Shaping an antibody Fv against a Pseudomonas AlpA family regulator

How can an antibody cover a patch where nonpolar side chains, opposite charges and exposed backbone lie side by side? This site on an AlpA family transcriptional regulator from Pseudomonas poses that problem: a helix of mixed character is flanked by loops, and any polar group buried there needs a partner to replace the water it loses. No affinity measurements support what follows; structures and outcomes alike are predictions.

Target sequence: MDFIHTDSPPIFLLRLRDVMDRVGLRSSAIYQSVQRGTFPKPIRLGDSASVAWLDQEVDAWLRTRLMSRPPNPPPRKRRLKGGHEGGQIND

Starting antibody: VH: QVQLKQSGPGLVQPSQSLSITCTVSGFSLSSYNFHWVRQSPGKGLEWLGVILANGVKYYNTPFTSRLSINKDNSKSQVFFKMNSLQSNDTAIYYCARADGYDPFYMDYWGQGTLVTVSA VL: DILLTQSPVILSVSPGERVSFSCRASQSIRSDLHWYQQRTNGSPRLLIKYARILESGIPSRFSGSGSGTDFTLSINSVESEDIADYYCQQVLELPFTFGAGTKLELK

Backbone model:
């Protein structure tokens, strides 16, 4: 059992470029989602121009996207239109 | 200003159904996730299920066959229904809110609904 | 299901003392653990997210530490308003589970 390789230290700060790379969204989409309350708010770093995001909150957002997908998507071949069990993934 | 107000309390006969309504105010229900958690002397705090902002639901396995969580965004209400109650279902039932982007913590809780299943 | 074991069952301390609450997970949960406070006749109140992140509005005397299987909630100078039950919750996987709680009382 691996007892040394725990998760990284609890708090990492991600700059906008890191967030974009992690979540696959352009900066405008990220800031629009922050404004709508559907993406974590950034933290100001010292002077007013610099912001960053908590790694844990961005990770939780990603996990939420995965949870919002229908479980076990059907095979890709000859797929017919069908309903979802709970809903659709939010953007 | 954020409030989650639960209906209740309830006295339920064995094998009957329980319904609890959680009415929210101070925020848009459609932007948040909602959990149900119960608390009993025998089992402590027990997570029952969640309805995500987009309507996707997850239930704790023992409750899958008798639990239904729904919501009505236009009424700002989340609904909890559990069938076939027995005496060991006596507990305080809570609804709890989580941010739409993070369903993994519960930042605001309802006042709780004491549900007693008679003998 | 992931089991969380909280110890001790009861903590008795004097005002102003430092106190620590232990939560141990049956398997690694990384840092996916939260702490809640519940006062008598109250609903649970979120204190600490993801093992270490203090929730907005929570006094700075509260802190959290740990990762993997061993986690600690600390109050560096206990006040009378801190009399409550304290619960840890794991959120690595469904079903989310809670510890049985530790009761804090003042001498």
């Amino acid at each position: 059992m691996d007892f040394i390789h725990t998760d990284s230290p609890p708090i990492f700060l991600l700059r906008l470029r890191d967030v974009m790379d992690r979540v696959g969204l352009r900066s405008s989409a990220i800031y629009q989602s922050v404004q709508r309350g559907t993406f974590p708010k950034p933290i100001r770093l010292g002077d007013s121009a610099s912001v960053a995001w908590l790694d844990q909150e961005v990770d939780a957002w990603l996990r939420t996207r995965l949870m919002s997908r229908p479980p076990n998507p059907p095979p890709r071949k000859r797929r017919l239109k069908g309903g979802h069990e709970g809903g659709q993934i939010n953007d | 200003q954020v409030q989650l107000k639960q209906s209740g309390p309830g006295l339920v006969q064995p094998s009957q159904s329980l319904s609890i309504t959680c009415t929210v105010s101070g925020f848009s229900l459609s932007s948040y996730n909602f959990h149900w958690v119960r608390q009993s002397p025998g089992k402590g705090l027990e997570w029952l299920g969640v309805i995500l902002a987009n309507g996707v639901k997850y239930y704790n396995t023992p409750f899958t066959s008798r639990l239904s969580i729904n919501k009505d965004n236009s009424k700002s209400q989340v609904f909890f229904k559990m069938n076939s109650l027995q005496s060991n279902d006596t507990a305080i039932y809570y609804c709890a809110r989580a941010d739409g982007y993070d369903p993994f913590y519960m930042d605001y809780w309802g006042q709780g609904t004491l549900v007693t299943v008679s003998a | 299901d992931i089991l969380l074991t909280q110890s001790p069952v009861i903590l008795s301390v004097s005002p102003g003392e430092r106190v620590s609450f232990s939560c141990r997970a049956s398997q690694s949960i990384r840092s996916d653990l939260h702490w809640y406070q519940q006062r008598t006749n109250g609903s649970p109140r979120l204190l600490i997210k993801y093992a270490r992140i203090l929730e907005s509005g929570i006094p700075s005397r509260f802190s959290g530490s740990g990762s993997g299987t061993d986690f600690t909630l600390s109050i560096n100078s206990v006040e009378s308003e801190d009399i409550a039950d304290y619960y840890c919750q794991q959120v690595l996987e469904l079903p989310f589970t809670f510890g049985a709680g530790t009761k804090l009382e003042l001498k």

Antibody residues carry H: or L: for the heavy or light chain and are numbered sequentially along each; target residues have no prefix. Initially, CDR-H3 lies across the helix from Ala60 to Met67 and reaches the Thr38 to Pro40 loop. CDR-H2 covers Met67 and Ser68, while CDR-L1 forms salt bridges with Asp59 and Arg63. Each variant is made from and compared with the reference, the best design so far, and its mutations carry forward only if it becomes the new reference.

H:Asn54Asp/L:Arg30Lys/L:Val91Leu underperforms the starting design in silico. The original residues hydrogen-bond to the Ser68 backbone, pair with Asp59 and offer a backbone hydrogen bond to Arg63, respectively. The variant cannot be placed reliably on the target, so what becomes of these contacts is unknown.

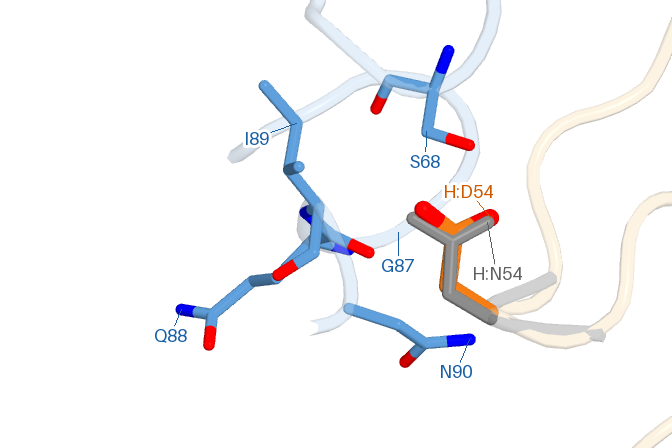
H:Asn54Asp is overlaid on the reference pose near Ser68 and Gly87 to Asn90, with the old side chain gray, the new one orange and target residues blue. Throughout, dashed lines are the polar contacts of just the one model drawn; some don't hold up in repeat predictions, and the text doesn't count them.

H:Leu52Met/H:Tyr58Arg/L:Ile53Leu improves predicted binding and becomes the reference. H:Arg58 keeps the tyrosine's contacts with Met67 and adds a hydrogen bond to the Leu66 backbone. Arginine plausibly suits the free carbonyls at a helix end, though its contribution is not isolated. H:Met52 holds Met67 but leaves Ser68, and L:Leu53 only grazes Ile11. Elsewhere, H:Val56 meets Arg69 and L:Leu94 meets Met67.

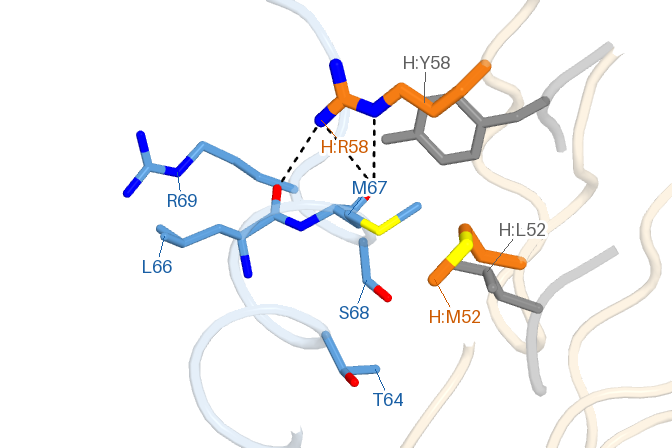
H:Tyr58Arg and H:Leu52Met are shown with Thr64 and Leu66 to Arg69.

For H:Pro103Val, the predicted effect is large and positive, and the mutation is kept. Valine rests against Thr64 and Met67 as proline does, but adds a backbone hydrogen bond to Thr64, while H:Met52 regains Ser68. Proline has no amide hydrogen and restricts the backbone, so replacing it probably frees this part of CDR-H3 to bond without sacrificing nonpolar contact.

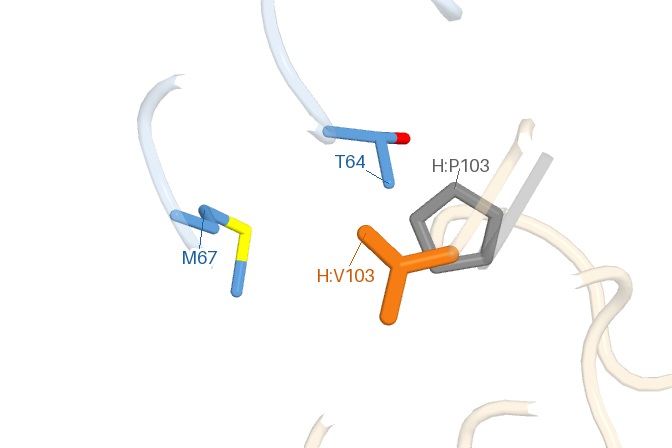
H:Pro103Val is shown beside Thr64 and Met67.

With H:Arg58Trp/H:Asp102Leu/L:Leu92Gln, predicted binding is reduced. Tryptophan retains the hydrogen bond to the Met67 backbone but loses those arginine now makes to Leu66 and Arg69. H:Leu102 spreads from Ala60 onto Glu57 and Trp61, and L:Gln92 keeps its backbone bond to Arg63. The antibody also shifts, shedding contacts with Phe39, Ser68 and Arg69, so the added nonpolar surface apparently fails to compensate.

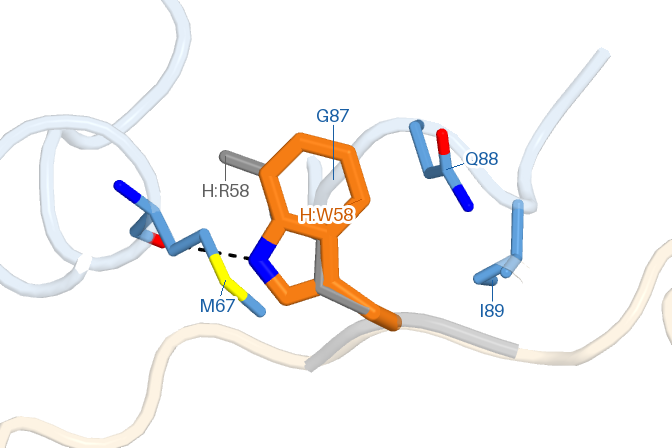
H:Arg58Trp is shown near Met67 and Gly87 to Ile89, with the reference antibody overlaid on the new pose.

H:Asp102Glu/L:Arg52Tyr/L:Leu92Pro underperforms in silico. In CDR-L2, tyrosine trades arginine's Ser8 contact and Pro9 backbone bond for a hydrogen bond to Gln56. L:Pro92 loses the backbone bond to Arg63, while H:Glu102 stays against Ala60. Heavy-chain bonds to Leu66 and Thr64 also disappear, and together these losses may outweigh a new bond from H:Tyr101 to Glu57.

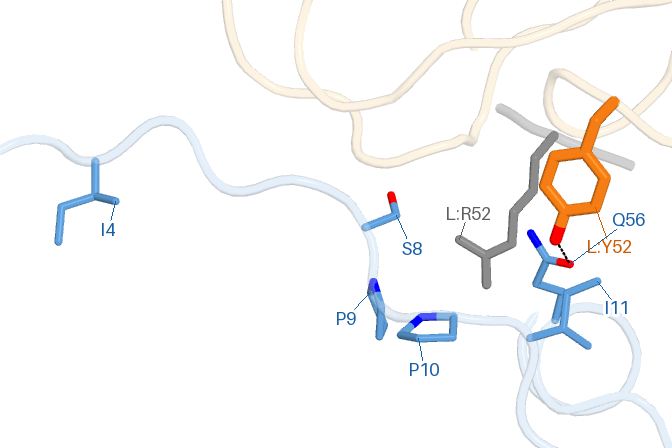
L:Arg52Tyr is shown with Ser8 to Ile11 and Gln56.

L:Val91Thr leaves predicted binding essentially unchanged and is not kept. This CDR-L3 position bonds to Arg63 through its backbone, which the similarly shaped threonine does too.

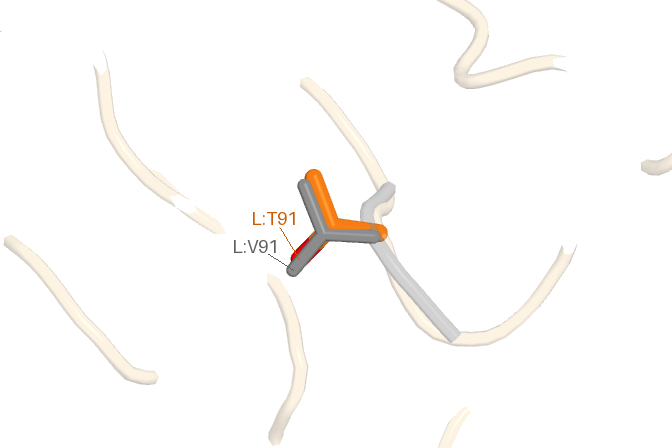
L:Val91Thr is shown with no target residue close enough to draw.

The predicted effect of H:Asn54Glu/L:Ser31Asn/L:Leu53Tyr is about neutral. H:Glu54 exchanges the Ser68 backbone bond for a salt bridge with Arg65, L:Asn31 bonds to Gln56, and L:Tyr53 settles against Leu54. The H:Gly100 backbone also bonds to Arg65. However, H:Val56 loses Arg69 and H:Arg58 loses Leu66, so gains and losses may cancel.

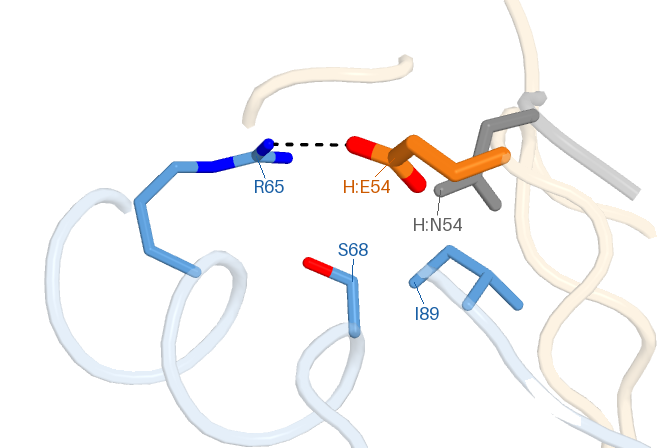
H:Asn54Glu is shown with Arg65, Ser68 and Ile89.

L:Ser31Thr performs much like the reference in silico. Where serine only brushes Pro9 and Gln56, threonine lies against the former and hydrogen-bonds to the latter. The H:Arg58 bond to Leu66 is lost, however: a better local fit need not improve the whole interface.

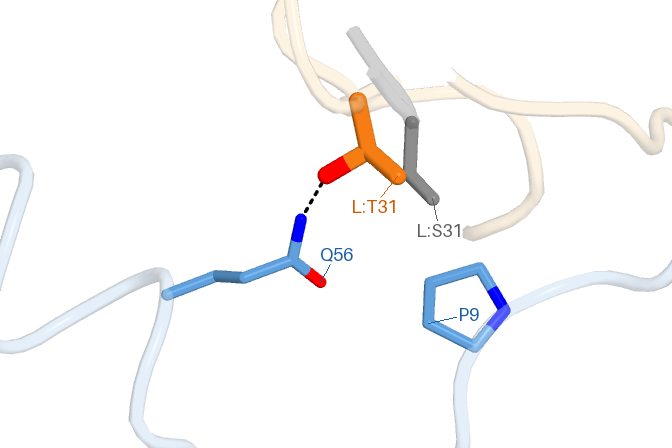
L:Ser31Thr is shown beside Pro9 and Gln56.

H:Val56Glu/H:Phe104Asp/L:Arg52Asn sharply reduces predicted binding. In the reference, valine covers Ser68 to Pro70, phenylalanine spans Ala60, Arg63 and Met67, and arginine engages Ser8, Pro9 and Ile11. Putting carboxylates in place of nonpolar contacts is likely costly, but there is no dependable model of this complex to confirm it.

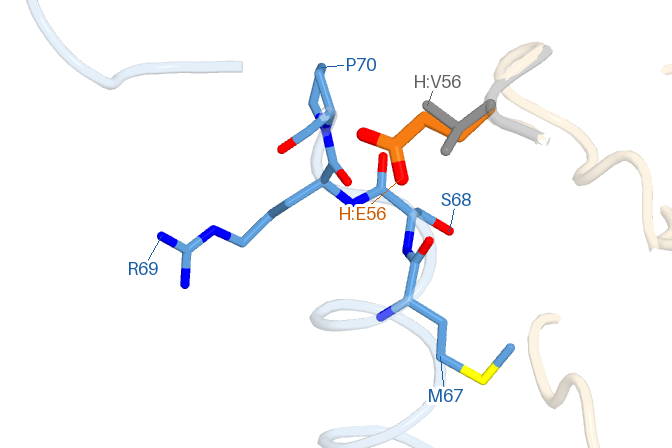
H:Val56Glu is overlaid on the reference pose beside Met67 to Pro70.

With H:Tyr101Leu/H:Asp102Asn/L:Leu94Trp, predicted binding is about the same. Leucine still touches Thr38 to Pro40 and Trp61, though it gives up Gly37 and the backbone bond to Thr64. H:Asn102 and L:Trp94 retain Ala60 and Met67, respectively. Elsewhere, bonds to Leu66 and Pro9 go and L:Tyr50 gains Gln56. An aromatic ring seems dispensable at H:101, at least in this combination.

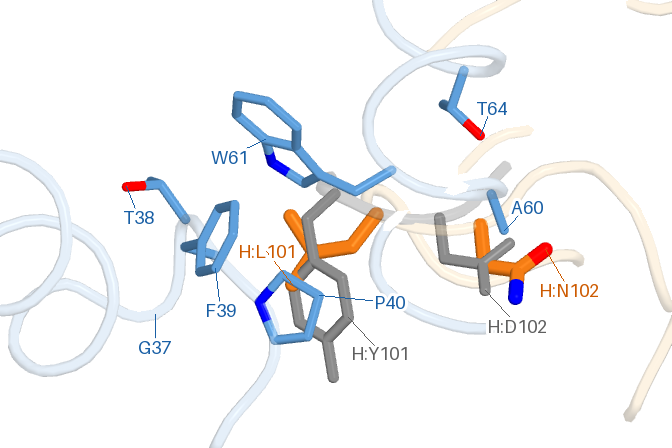
H:Tyr101Leu and H:Asp102Asn are shown with Gly37 to Pro40, Ala60, Trp61 and Thr64.

H:Asn33His/H:Asp99Lys/H:Gly100Ala outperforms the reference in silico and replaces it. In CDR-H1, histidine turns a marginal approach to Thr64 into close contact, and in CDR-H3 alanine reaches Thr38. Neither residue at H:99 engages the target steadily. Filling small gaps may explain the gain, even though H:Tyr101 loses Trp61 and its Thr64 bond and H:Asp102 leaves Ala60. No single mutation can be credited.

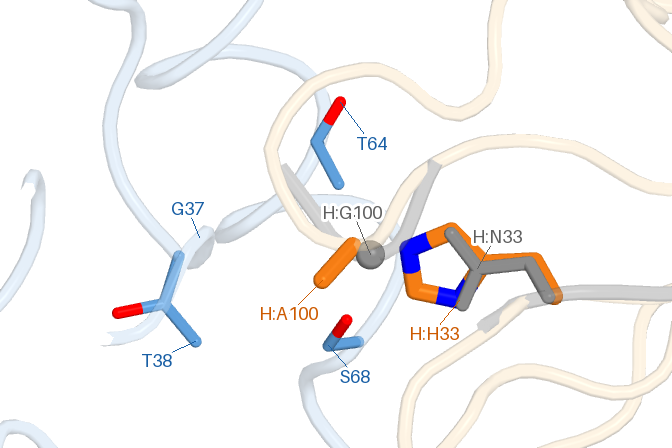
H:Gly100Ala and H:Asn33His are shown with Gly37, Thr38, Thr64 and Ser68.

H:Phe104Asn has a negative predicted effect. The phenyl ring lies along successive helical turns at Ala60, Arg63 and Met67, whereas asparagine only skims Ala60 and Arg63. Although H:Asp102 regains Ala60, this lone mutation suggests that the helix face needs broad nonpolar cover.

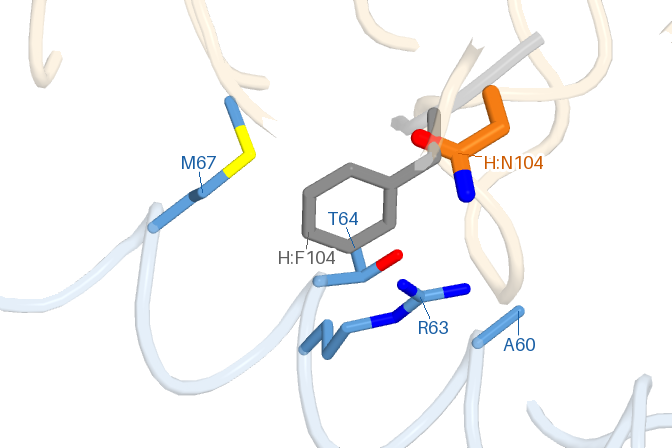
H:Phe104Asn is shown with Ala60, Arg63, Thr64 and Met67.

For H:Val56Thr/H:Lys99Asp/L:Arg52Ser, predicted binding is reduced. Threonine gains a bond to the Ser68 backbone but releases Arg69 and Pro70. Serine, probably too short, loses arginine's hold on Ile11 and the Pro9 and Pro10 backbone. H:99 still has no steady partner. Heavy-chain gains at Ala60, Thr64 and Pro71 apparently do not make up the difference.

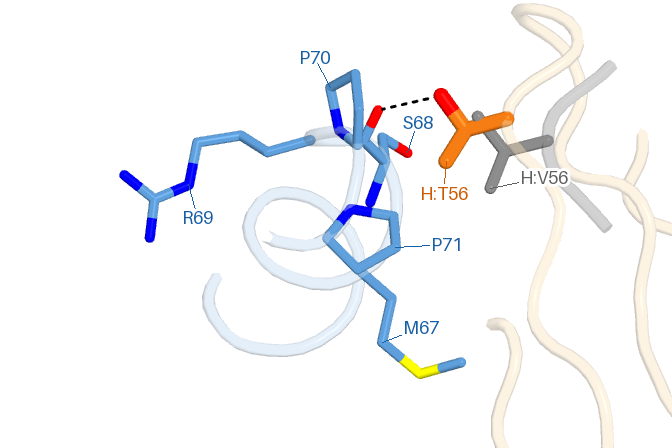
H:Val56Thr is shown beside Met67 to Pro71.

L:Glu93Gln is roughly neutral in silico. Both side chains sit at the fringe of Arg63, so the negative charge seems to contribute little.

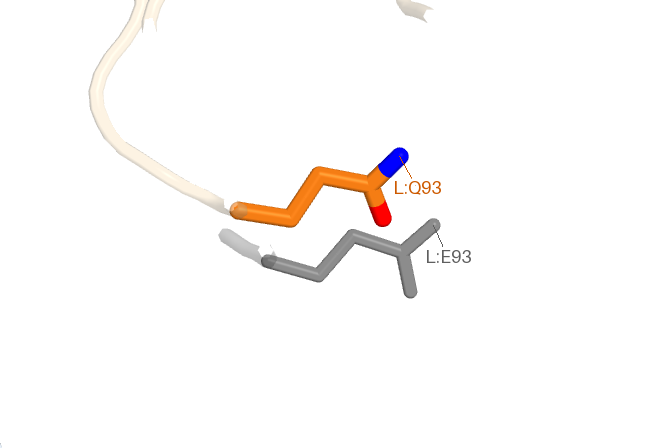
L:Glu93Gln is shown with no target residue near enough to include.

H:His33Tyr/H:Asn54Gly/L:Phe96Arg underperforms in silico. Tyrosine preserves the Thr64 contact, but glycine forfeits the Ser68 backbone bond. L:Arg96, replacing a ring with no steady target contact, brings a charge that only just reaches Met67. The lost bond or the added charge could be responsible, and a cost from tyrosine cannot be excluded.

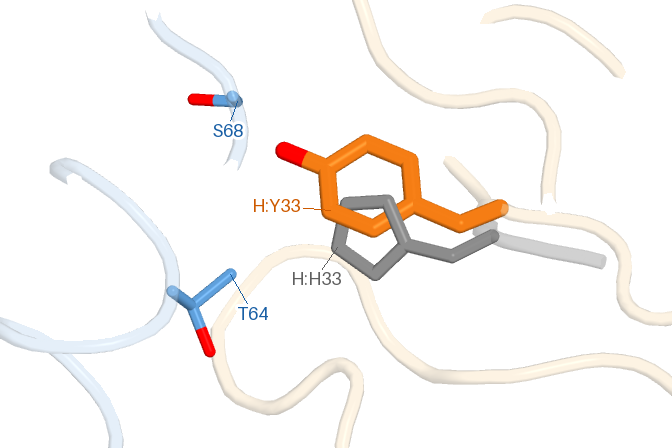
H:His33Tyr is shown with Thr64 and Ser68.

The predicted effect of H:His33Tyr/L:Arg30Phe/L:Asp32Tyr is negative. The CDR-L1 salt bridges to Asp59 and Arg63 vanish, along with the nearby like-charge pairings. L:Phe30 finds no steady partner, while L:Tyr32 bonds to Asp59 and leans on Arg63. Charge pairing seems preferable here, although H:Phe104 also loses Ala60 and L:Leu53 loses Leu54. H:Tyr33 again touches Thr64 and may share in the cost.

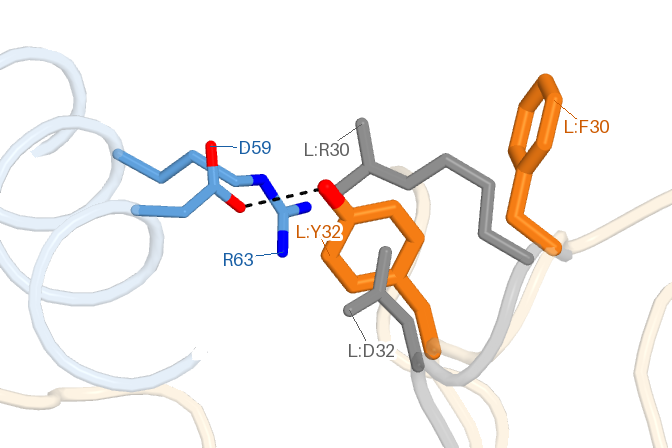
L:Asp32Tyr and L:Arg30Phe are shown with Asp59 and Arg63.

H:Tyr101Phe/L:Tyr50Arg/L:Leu94Phe reduces predicted binding. H:Phe101 keeps Thr38 to Pro40 and adds Gly37, L:Arg50 sits closer against Gln56, and L:Phe94 retains Met67. Apart from L:Leu53 leaving Leu54, the contacts offer little explanation.

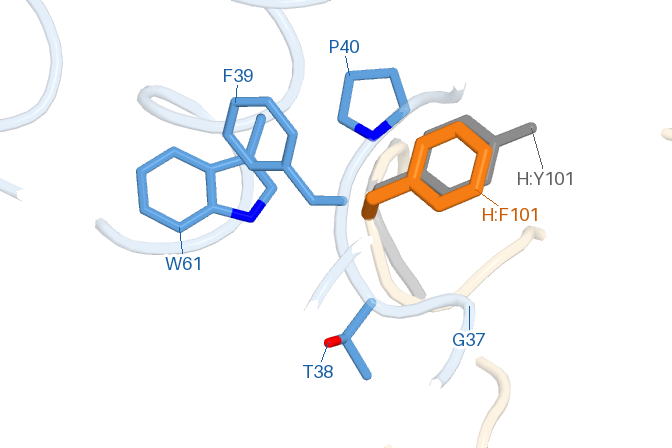
H:Tyr101Phe is shown with Gly37 to Pro40 and Trp61.

H:Val56Tyr/L:Tyr50Asn/L:Leu53Val underperforms the reference in silico. Tyrosine extends valine's footprint to Met67 and Pro71, L:Asn50 meets Gln56, and other contacts form at Ala60 and Met67. Yet the shorter L:Val53 loses Leu54, and L:Arg52 slips off Ile11. The loosening of CDR-L2 may matter more than the added coverage.

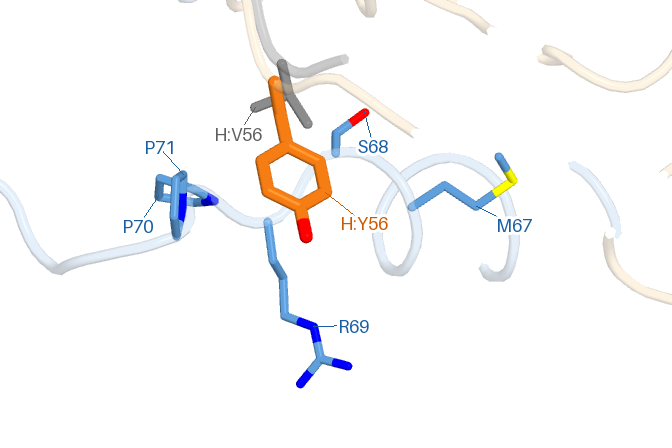
H:Val56Tyr is shown beside Met67 to Pro71.

The best design overall carries H:Asn33His/H:Leu52Met/H:Tyr58Arg/H:Asp99Lys/H:Gly100Ala/H:Pro103Val/L:Ile53Leu. Its predicted binding is greatly improved over the start, and its interface is modelled with confidence.

Final sequence: VH: QVQLKQSGPGLVQPSQSLSITCTVSGFSLSSYHFHWVRQSPGKGLEWLGVIMANGVKRYNTPFTSRLSINKDNSKSQVFFKMNSLQSNDTAIYYCARAKAYDVFYMDYWGQGTLVTVSA VL: DILLTQSPVILSVSPGERVSFSCRASQSIRSDLHWYQQRTNGSPRLLIKYARLLESGIPSRFSGSGSGTDFTLSINSVESEDIADYYCQQVLELPFTFGAGTKLELK

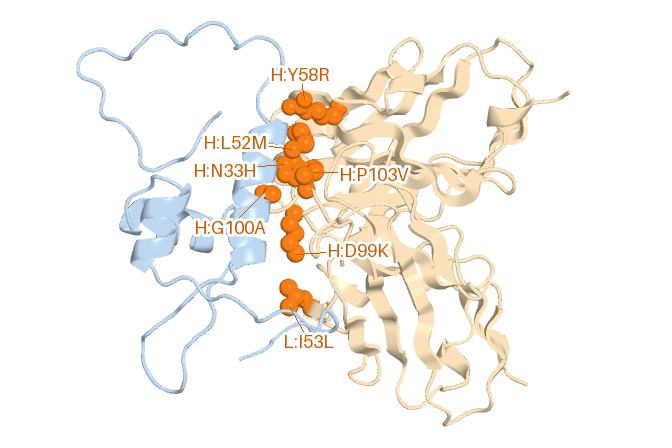
The final complex is shown with the target pale blue, the antibody pale orange and side chains that differ from the start as orange spheres.

The predictions favor nonpolar cover over the target's helix, with hydrogen bonds to Thr64 and the exposed backbone at the helix end. The clearest evidence comes from single mutations: valine is much preferred to proline at H:103, and phenylalanine is preferred to asparagine at H:104.

Combined mutations give more tentative support to a long hydrogen-bond donor such as arginine at H:58, methionine at H:52, valine at H:56, and histidine at H:33 and alanine at H:100 against Thr64 and Thr38. H:101 covers the Thr38 to Pro40 loop with either tyrosine or leucine. On the light chain, the favored pattern pairs L:Arg30 with Asp59 and L:Asp32 with Arg63, keeps L:Arg52 on the backbone around Pro9, and holds L:Leu53 within reach of Leu54. Conservative changes at L:31, L:91 and L:93 make little predicted difference.

The predictions argue against acids at nonpolar contacts, proline where the backbone makes hydrogen bonds, shortened side chains in CDR-L2, and aromatic rings that displace salt bridges or bonds to the target's backbone.